A glutamate set beside a tryptophan on a helix distinguishes this site on importin subunit beta-3 from Coemansia, a largely helical surface where leucines mix with polar side chains. The binder is a nanobody (VHH).

Target sequence, possibly a single domain of the protein: MSSYEQTAALLKGLMSNLMSTDNNVRSQAETALNSEWRDVQPQTLLGSLAFLVHRDNEATARAFAAVLLRRIAFQDVKAGDNKEDERTVWSLVPNGVHQAVKNELLGALKDETDRGTRHKLCDTISEITNNEGKNALVFSV

Starting nanobody: QVQLQESGGGLVQAGGSLRLSCAVSGITVSDYTFYWYRQAPGKQRELVAIIFINDKTAYADSAKGRFTISRDNTKNTVYLQMDNLKPEDTAVYYCNALNTGDKYWGQGTQVTVSS

Predicted complex (target, then binder):
Amino acid sequence: MSSYEQTAALLKGLMSNLMSTDNNVRSQAETALNSEWRDVQPQTLLGSLAFLVHRDNEATARAFAAVLLRRIAFQDVKAGDNKEDERTVWSLVPNGVHQAVKNELLGALKDETDRGTRHKLCDTISEITNNEGKNALVFSV
Amino acid sequence: QVQLQESGGGLVQAGGSLRLSCAVSGITVSDYTFYWYRQAPGKQRELVAIIFINDKTAYADSAKGRFTISRDNTKNTVYLQMDNLKPEDTAVYYCNALNTGDKYWGQGTQVTVSS
């Protein structure tokens, strides 16, 4: 069992609370996402979200994971006083994580039949492609 | 002053069970999401189980079906029931409390599972 698969179950529990109508439940889930995943283990977070995009049984969860993946991956890290040092979470994780994410997203693109989920998936793939510019070789396969 | 005190660790044979307790003072457990983390020597700390403020739970796949997180608000205590223990579960186990403004850690309790 991959570390992404192992962590994905924990993350799916968190995602349920990110969609809660209860403001306190939702706010605590957002804090946990930021402090326990994004800030501490961004590699695992991105890989596990990609796993959920492809492998989760629920179309709503796959779609939400795709949106969340895109939003987290391209957040600015340390949006401080040095604008020359603008980096995204995506830029700070190793190339192995990029490849793992891309492989899951390509698999998801092949397998996904729900129209709404497919739309969100395509949005996420497009943003990764745009972020990498002309390095489209990974998605040409 | 907030204090999280883990207890219930120890040495157990593979296949056995332990119940960890995280006794909490200075905060009310129902206002916080609680986590159990574990860390084996030379490895990164990993998240094992979560209980959210709405009592929903989540587990790492390695723990699912074997571990159960719960809380008792009248005792202000969080538990981790660990069944069918394996040598791979050997680690220091930590409880952690989190809300929007605060994060607290316990000191940890050692769990050792012999083959």
């Amino acid at each position: 069992m991959s570390s992404y698969e192992q962590t994905a179950a924990l993350l799916k529990g968190l995602m349920s609370n990110l969609m809660s109508t209860d403001n306190n439940v939702r706010s605590q889930a957002e804090t946990a996402l930021n402090s326990e995943w994004r800030d501490v283990q961004p590699q695992t977070l991105l890989g596990s979200l990609a796993f959920l995009v492809h492998r989760d049984n629920e179309a709503t969860a796959r779609a939400f994971a795709a949106v969340l993946l895109r939003r987290i991956a391209f957040q600015d890290v340390k949006a401080g006083d040095n604008k020359e040092d603008e980096r995204t979470v995506w830029s700070l994780v190793p190339n192995g994580v990029h490849q793992a994410v891309k492989n899951e997203l390509l698999g998801a693109l092949k397998d996904e039949t729900d129209r709404g989920t497919r739309h969100k998936l395509c949005d996420t793939i497009s943003e990764i492609t745009n972020n990498e510019g002309k390095n489209a070789l990974v998605f040409s396969v | 002053q907030v204090q999280l005190q883990e207890s219930g660790g120890g040495l157990v044979q593979a296949g056995g069970s332990l119940r960890l307790s995280c006794a909490v003072s200075g905060i009310t457990v129902s206002d916080y999401t609680f986590y159990w983390y574990r860390q084996a020597p030379g490895k990164q700390r990993e998240l094992v189980a979560i209980i959210f403020i709405n009592d929903k739970t989540a587990y790492a796949d390695s723990a699912k079906g074997r571990f159960t997180i719960s809380r008792d608000n009248t005792k202000n205590t969080v538990y981790l029931q660990m069944d069918n223990l394996k040598p791979e579960d050997t680690a220091v186990y930590y409880c952690n409390a989190l809300n929007t403004g605060d994060k607290y850690w316990g000191q940890g309790t050692q769990v050792t599972v012999s083959s």

Every statement about binding rests on a prediction, and the structures too are computed rather than measured. Residues are numbered sequentially along each chain, not by an antibody convention.

In the starting model, that glutamate, target E36, is surrounded by binder Y35, Y37, L98 and K103. Binder L47, I50, A58 and A60 gather around target L10, CDR2 covers the target from G13 to N17, and all three CDRs reach target Q28. Each design is made from, and compared with, the best one so far, called the parent.

The first design combines D31N in CDR1 with N99S in CDR3. Binder D31 forms a backbone hydrogen bond with target Q28, and N99 rests against the same glutamine. This design is predicted to roughly match the parent in binding, and is not kept. N31 preserves the hydrogen bond, as expected if the side-chain charge plays little part, while S99 only grazes target Q28 and T31.

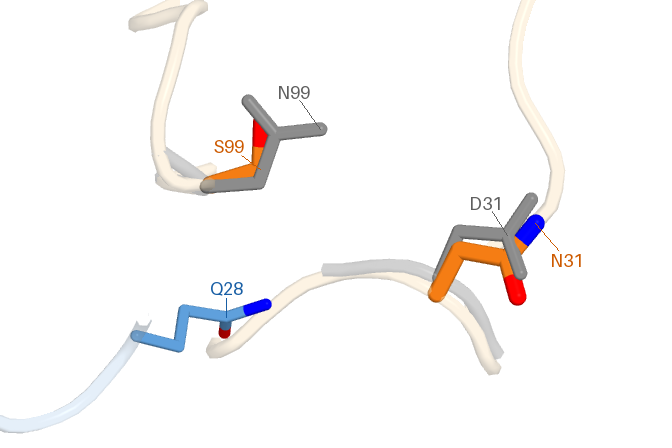
D31N and N99S near target Q28, with old side chains in gray, new ones in orange and target residues in blue. In every panel, a dashed line is a polar contact in that particular model; some don't hold up in repeat predictions, and the text doesn't count them.

F52D replaces a CDR2 phenylalanine that lies against target G13, L14 and N17. Carrying it, the nanobody is expected to be a far weaker binder than the parent. No reliable binding pose emerges. Glycine leaves room on a helix for a flat ring, and a short, charged aspartate probably cannot cover that patch or the adjacent leucine.

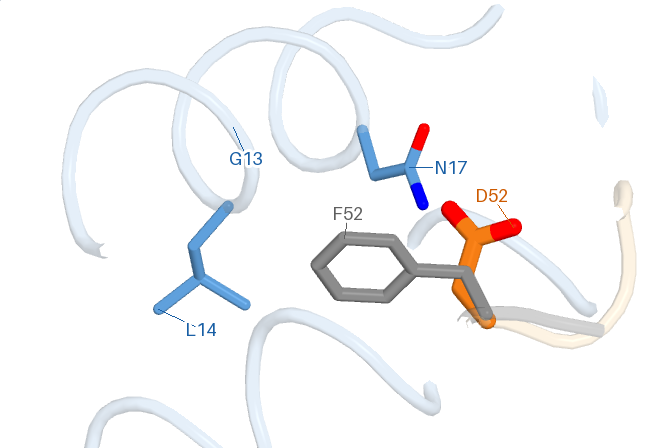
F52D, overlaid on the parent pose, with target G13, L14 and N17.

N54L alters a CDR2 asparagine that hydrogen-bonds to target N17 and contacts V25. With leucine in place, predicted binding falls sharply, and the nanobody cannot be placed with confidence. Leucine is similar in size but lacks the amide, suggesting that the polar pairing matters more than added hydrophobicity near the valine.

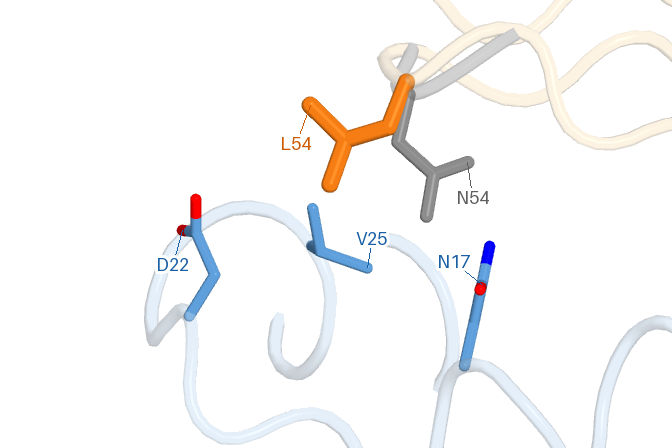
N54L, overlaid on the parent pose, with target N17, D22 and V25.

T33G removes the side chain of a CDR1 threonine that engages target Q28 through backbone and side-chain hydrogen bonds. This design outperforms the parent in predicted binding, and T33G is carried forward. G33 only brushes Q28, and binder Y35 loses its packing against target E36, so the contacts do not explain the gain. Glycine may relieve crowding or let the loop settle differently.

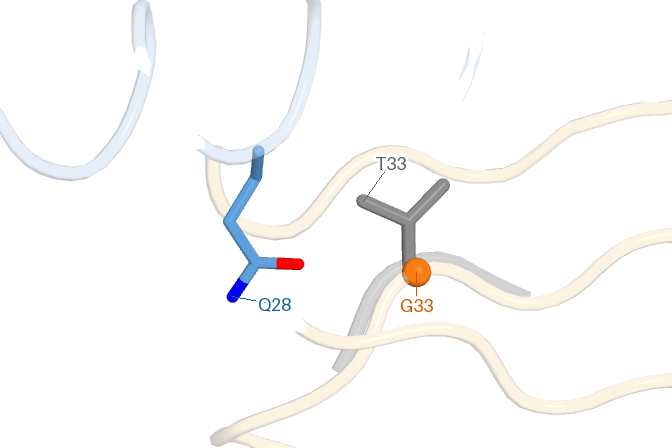
T33G beside target Q28.

In the new parent, I53G truncates a CDR2 isoleucine that sits against target N24, V25 and Q28. The resulting nanobody is predicted to be a much weaker binder, and its pose is uncertain. The branched side chain probably supplies important nonpolar contact with this helix, and glycine may also loosen the loop.

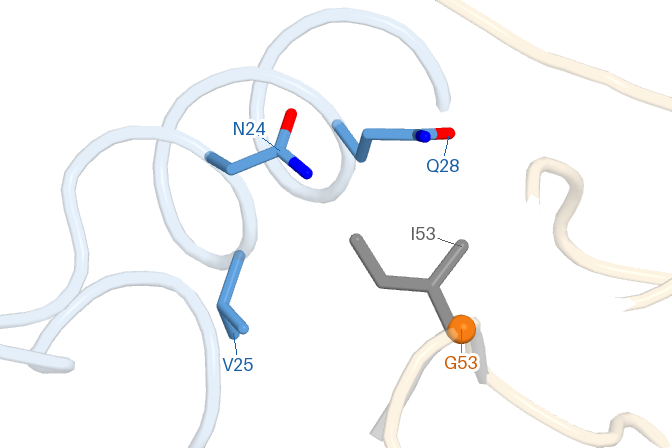
I53G, overlaid on the parent pose, with target N24, V25 and Q28.

N99P changes a CDR3 residue that now only skims target Q28 and T31. With proline in place, computed binding drops steeply. P99 packs against target T31, binder Y35 and A58 gain contact with target E36 and G13, respectively, and binder I53 gains a backbone hydrogen bond to target Q28. Binder L98, however, loses its packing on target E36. Proline may constrain the loop unfavorably, a cost that the added contacts would not reveal.

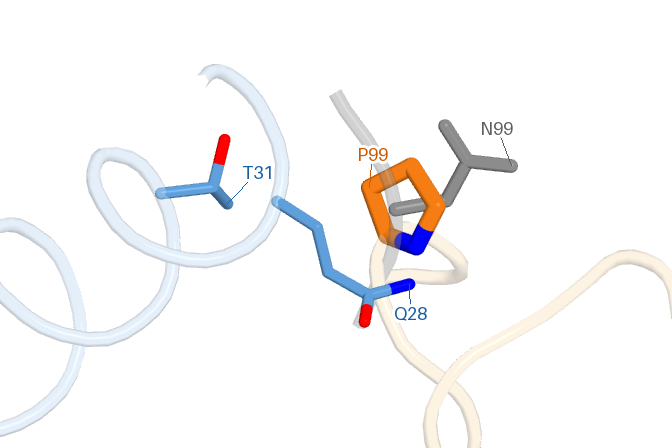
N99P beside target Q28 and T31.

The next design pairs F52E with G101D. Binder F52 covers target G13 and L14, whereas G101 in CDR3 has no consistent contact. This design is predicted to underperform the parent by a wide margin, and it yields no dependable pose. The effects cannot be separated, although the result resembles that of the earlier acidic replacement of F52.

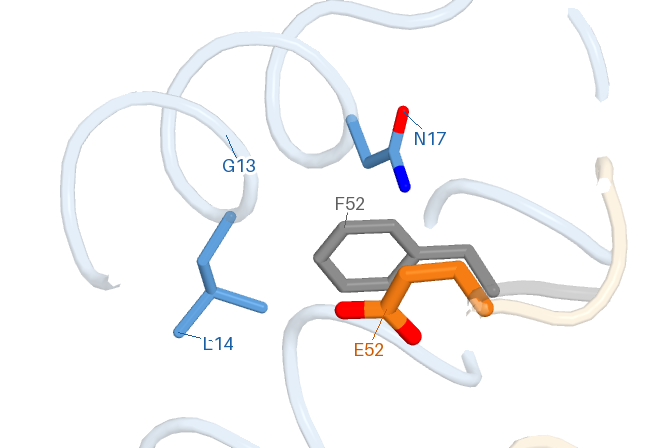
F52E beside target G13, L14 and N17.

F52S and Y59L together replace the same ring over target G13 and L14 and a CDR2 tyrosine that lightly touches target A9 and L10. Carrying both, the nanobody is expected to bind far more weakly than the parent. Its placement is unresolved. Serine is uncharged, so loss of the ring may be the common cause among the position 52 variants, though Y59L could contribute.

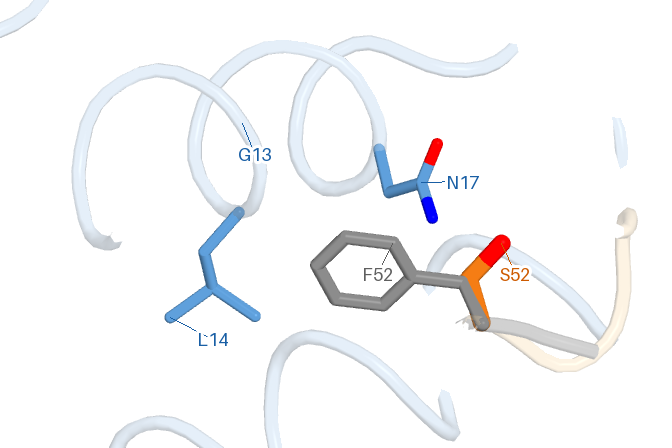
F52S, overlaid on the parent pose, with target G13, L14 and N17.

K103L exchanges the CDR3 lysine that forms a salt bridge with target E36. With leucine there, modelled binding falls a long way, and no convincing complex is obtained. The likely cause is that the glutamate is left at the interface without a positive partner.

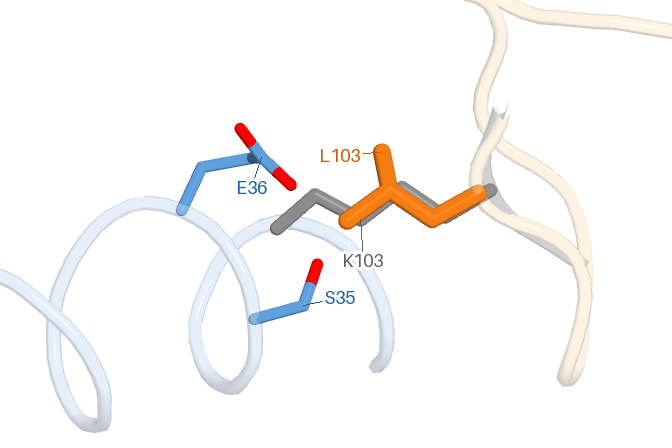
K103L, overlaid on the parent pose, with target S35 and E36.

L98D substitutes a CDR3 leucine that leans on target A32 and E36. This design falls far short of the parent in predicted binding and has no well-defined pose. Aspartate presumably both forfeits nonpolar packing and brings a repelling charge close to the glutamate.

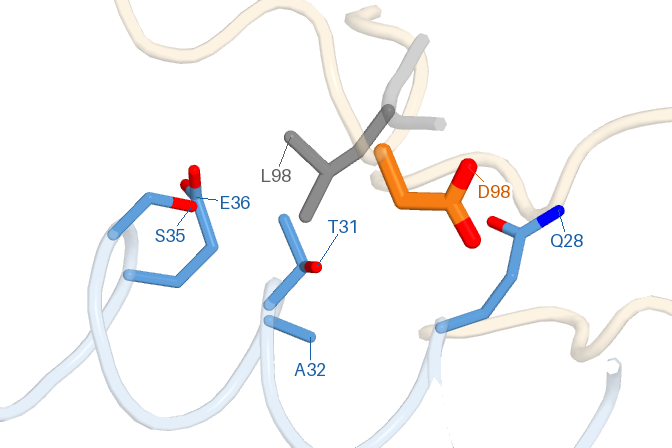
L98D, overlaid on the parent pose, with target Q28, T31, A32, S35 and E36.

Y59F and N99S each modify a light contact, that of binder Y59 with target A9 and L10 and that of binder N99 with target Q28 and T31. Carrying the pair, the nanobody is predicted to be a stronger binder than the parent, and both mutations are retained. The new residues make the same glancing contacts, leaving the gain unexplained. N99S was about neutral alongside D31N, which hints at a role for Y59F, but the background differed and neither mutation is tested alone.

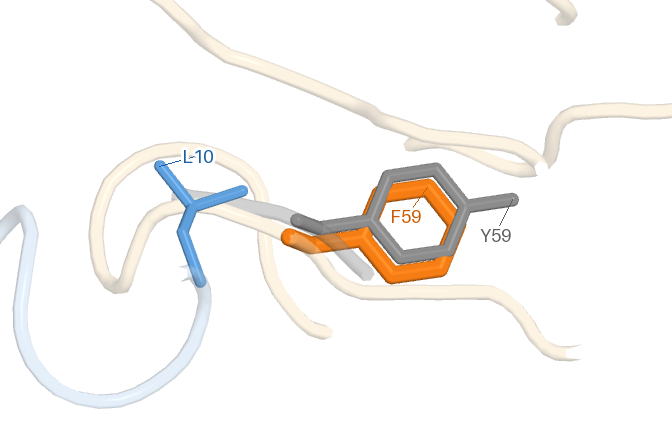
Y59F beside target L10.

G33R places a long, charged side chain on a residue that, in the current parent, has a backbone hydrogen bond to target Q28. With arginine in place, predicted binding declines sharply, and no pose can be trusted. Together with the gain from T33G, this suggests that there is little room between this position and the target helix.

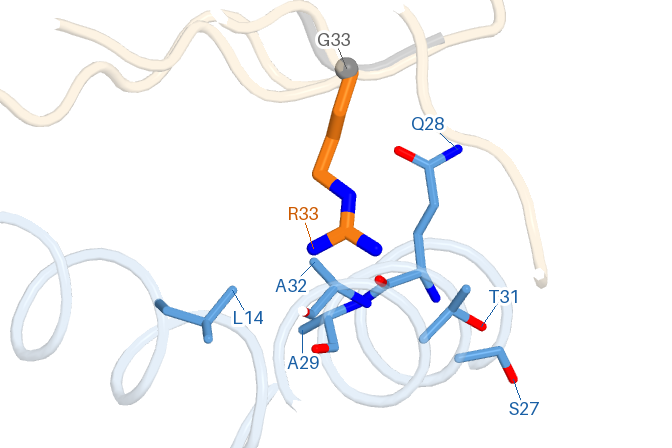
G33R, overlaid on the parent pose, with target L14, S27, Q28, A29, T31 and A32.

F59G is combined with K103R. Binder F59 grazes target A9 and L10, and K103 pairs with target E36. This design is computed to underperform the parent greatly. Yet R103 keeps the salt bridge and adds a hydrogen bond to target S35, G59 retains the light contacts, and binder L98 trades target E36 for T31. The contacts offer no clear explanation. Losing the ring might destabilize the end of CDR2, or arginine might displace L98.

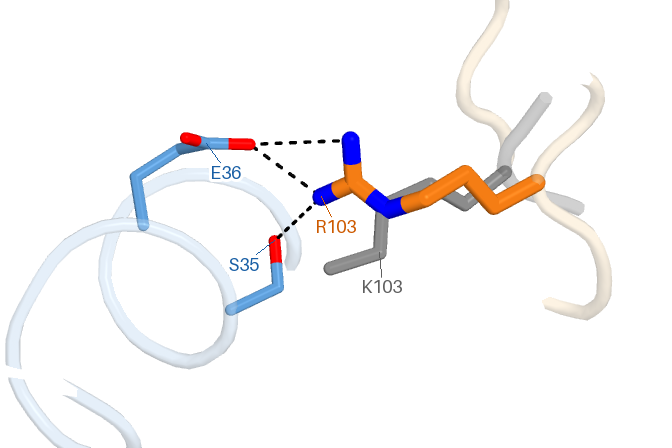
K103R beside target S35 and E36.

I53R and S99Q lengthen the isoleucine packed against target V25 and Q28 and the serine that skims target Q28 and T31. Carrying them, the nanobody is expected to be a much poorer binder than the parent. No reliable pose is found. Losing the isoleucine is a plausible cause, as with I53G, but an effect of the glutamine cannot be excluded.

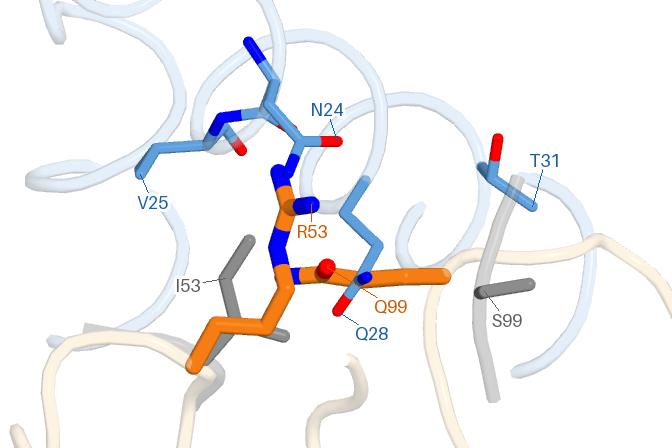
I53R and S99Q, overlaid on the parent pose, with target N24, V25, Q28 and T31.

N96R changes a CDR3 asparagine that only just reaches target E36. With arginine in place, predicted binding rises, and the mutation is kept. R96 lies against E36 and forms a salt bridge with it, while binder K103 gives up its own bridge and settles against target S35. Arginine probably serves the glutamate better from this position because it provides both packing and charge.

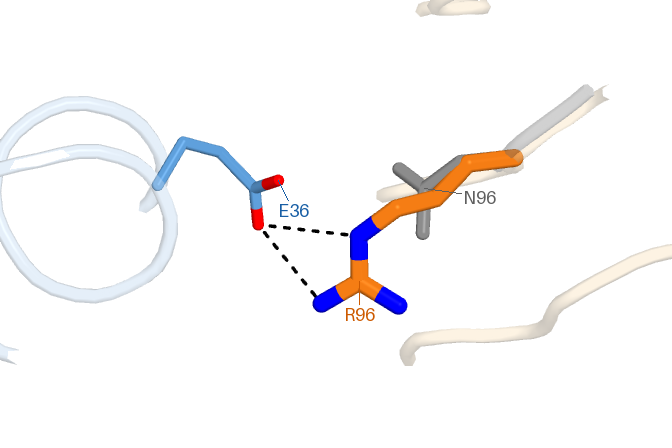
N96R beside target E36.

The best design overall carries T33G, Y59F, N96R and N99S. It is predicted to bind far better than the starting nanobody, and its interface is modelled with confidence.

Final nanobody: QVQLQESGGGLVQAGGSLRLSCAVSGITVSDYGFYWYRQAPGKQRELVAIIFINDKTAFADSAKGRFTISRDNTKNTVYLQMDNLKPEDTAVYYCRALSTGDKYWGQGTQVTVSS

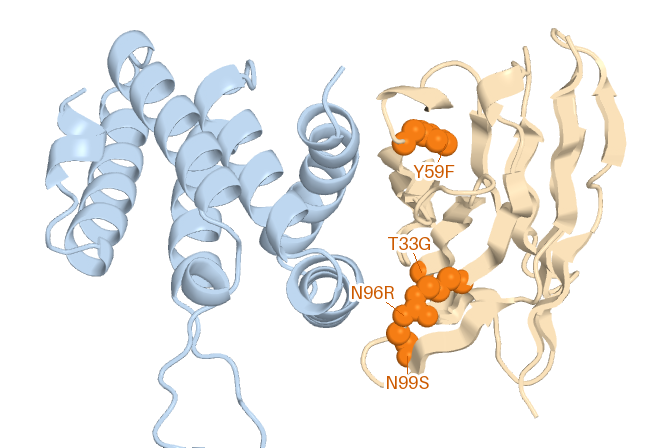
The final complex, with the target in pale blue, the binder in pale orange and side chains that differ from the start as orange spheres.

The predictions favor a binder that gives target E36 a positive partner, best supplied here by R96, with a hydrogen bond from Y37, nonpolar packing from L98 and K103 nearby on target S35. In CDR2 they favor an aromatic ring at 52 over target G13 and L14, a branched hydrophobic residue at 53 against target V25 and Q28, and an amide at 54 for target N17. Binder L47, I50, A58 and A60 still cover target L10 in the final model, although none was varied. Glycine is preferred at binder position 33, facing target Q28, and F59 with S99 is favored as a pair. The changes to avoid, by these predictions, are acidic residues at 52 or 98, loss of the hydrophobic side chains at 52 or 53, leucine at 54, bulk at 33, proline at 99, F59G together with K103R, and removal of the positive charge beside target E36.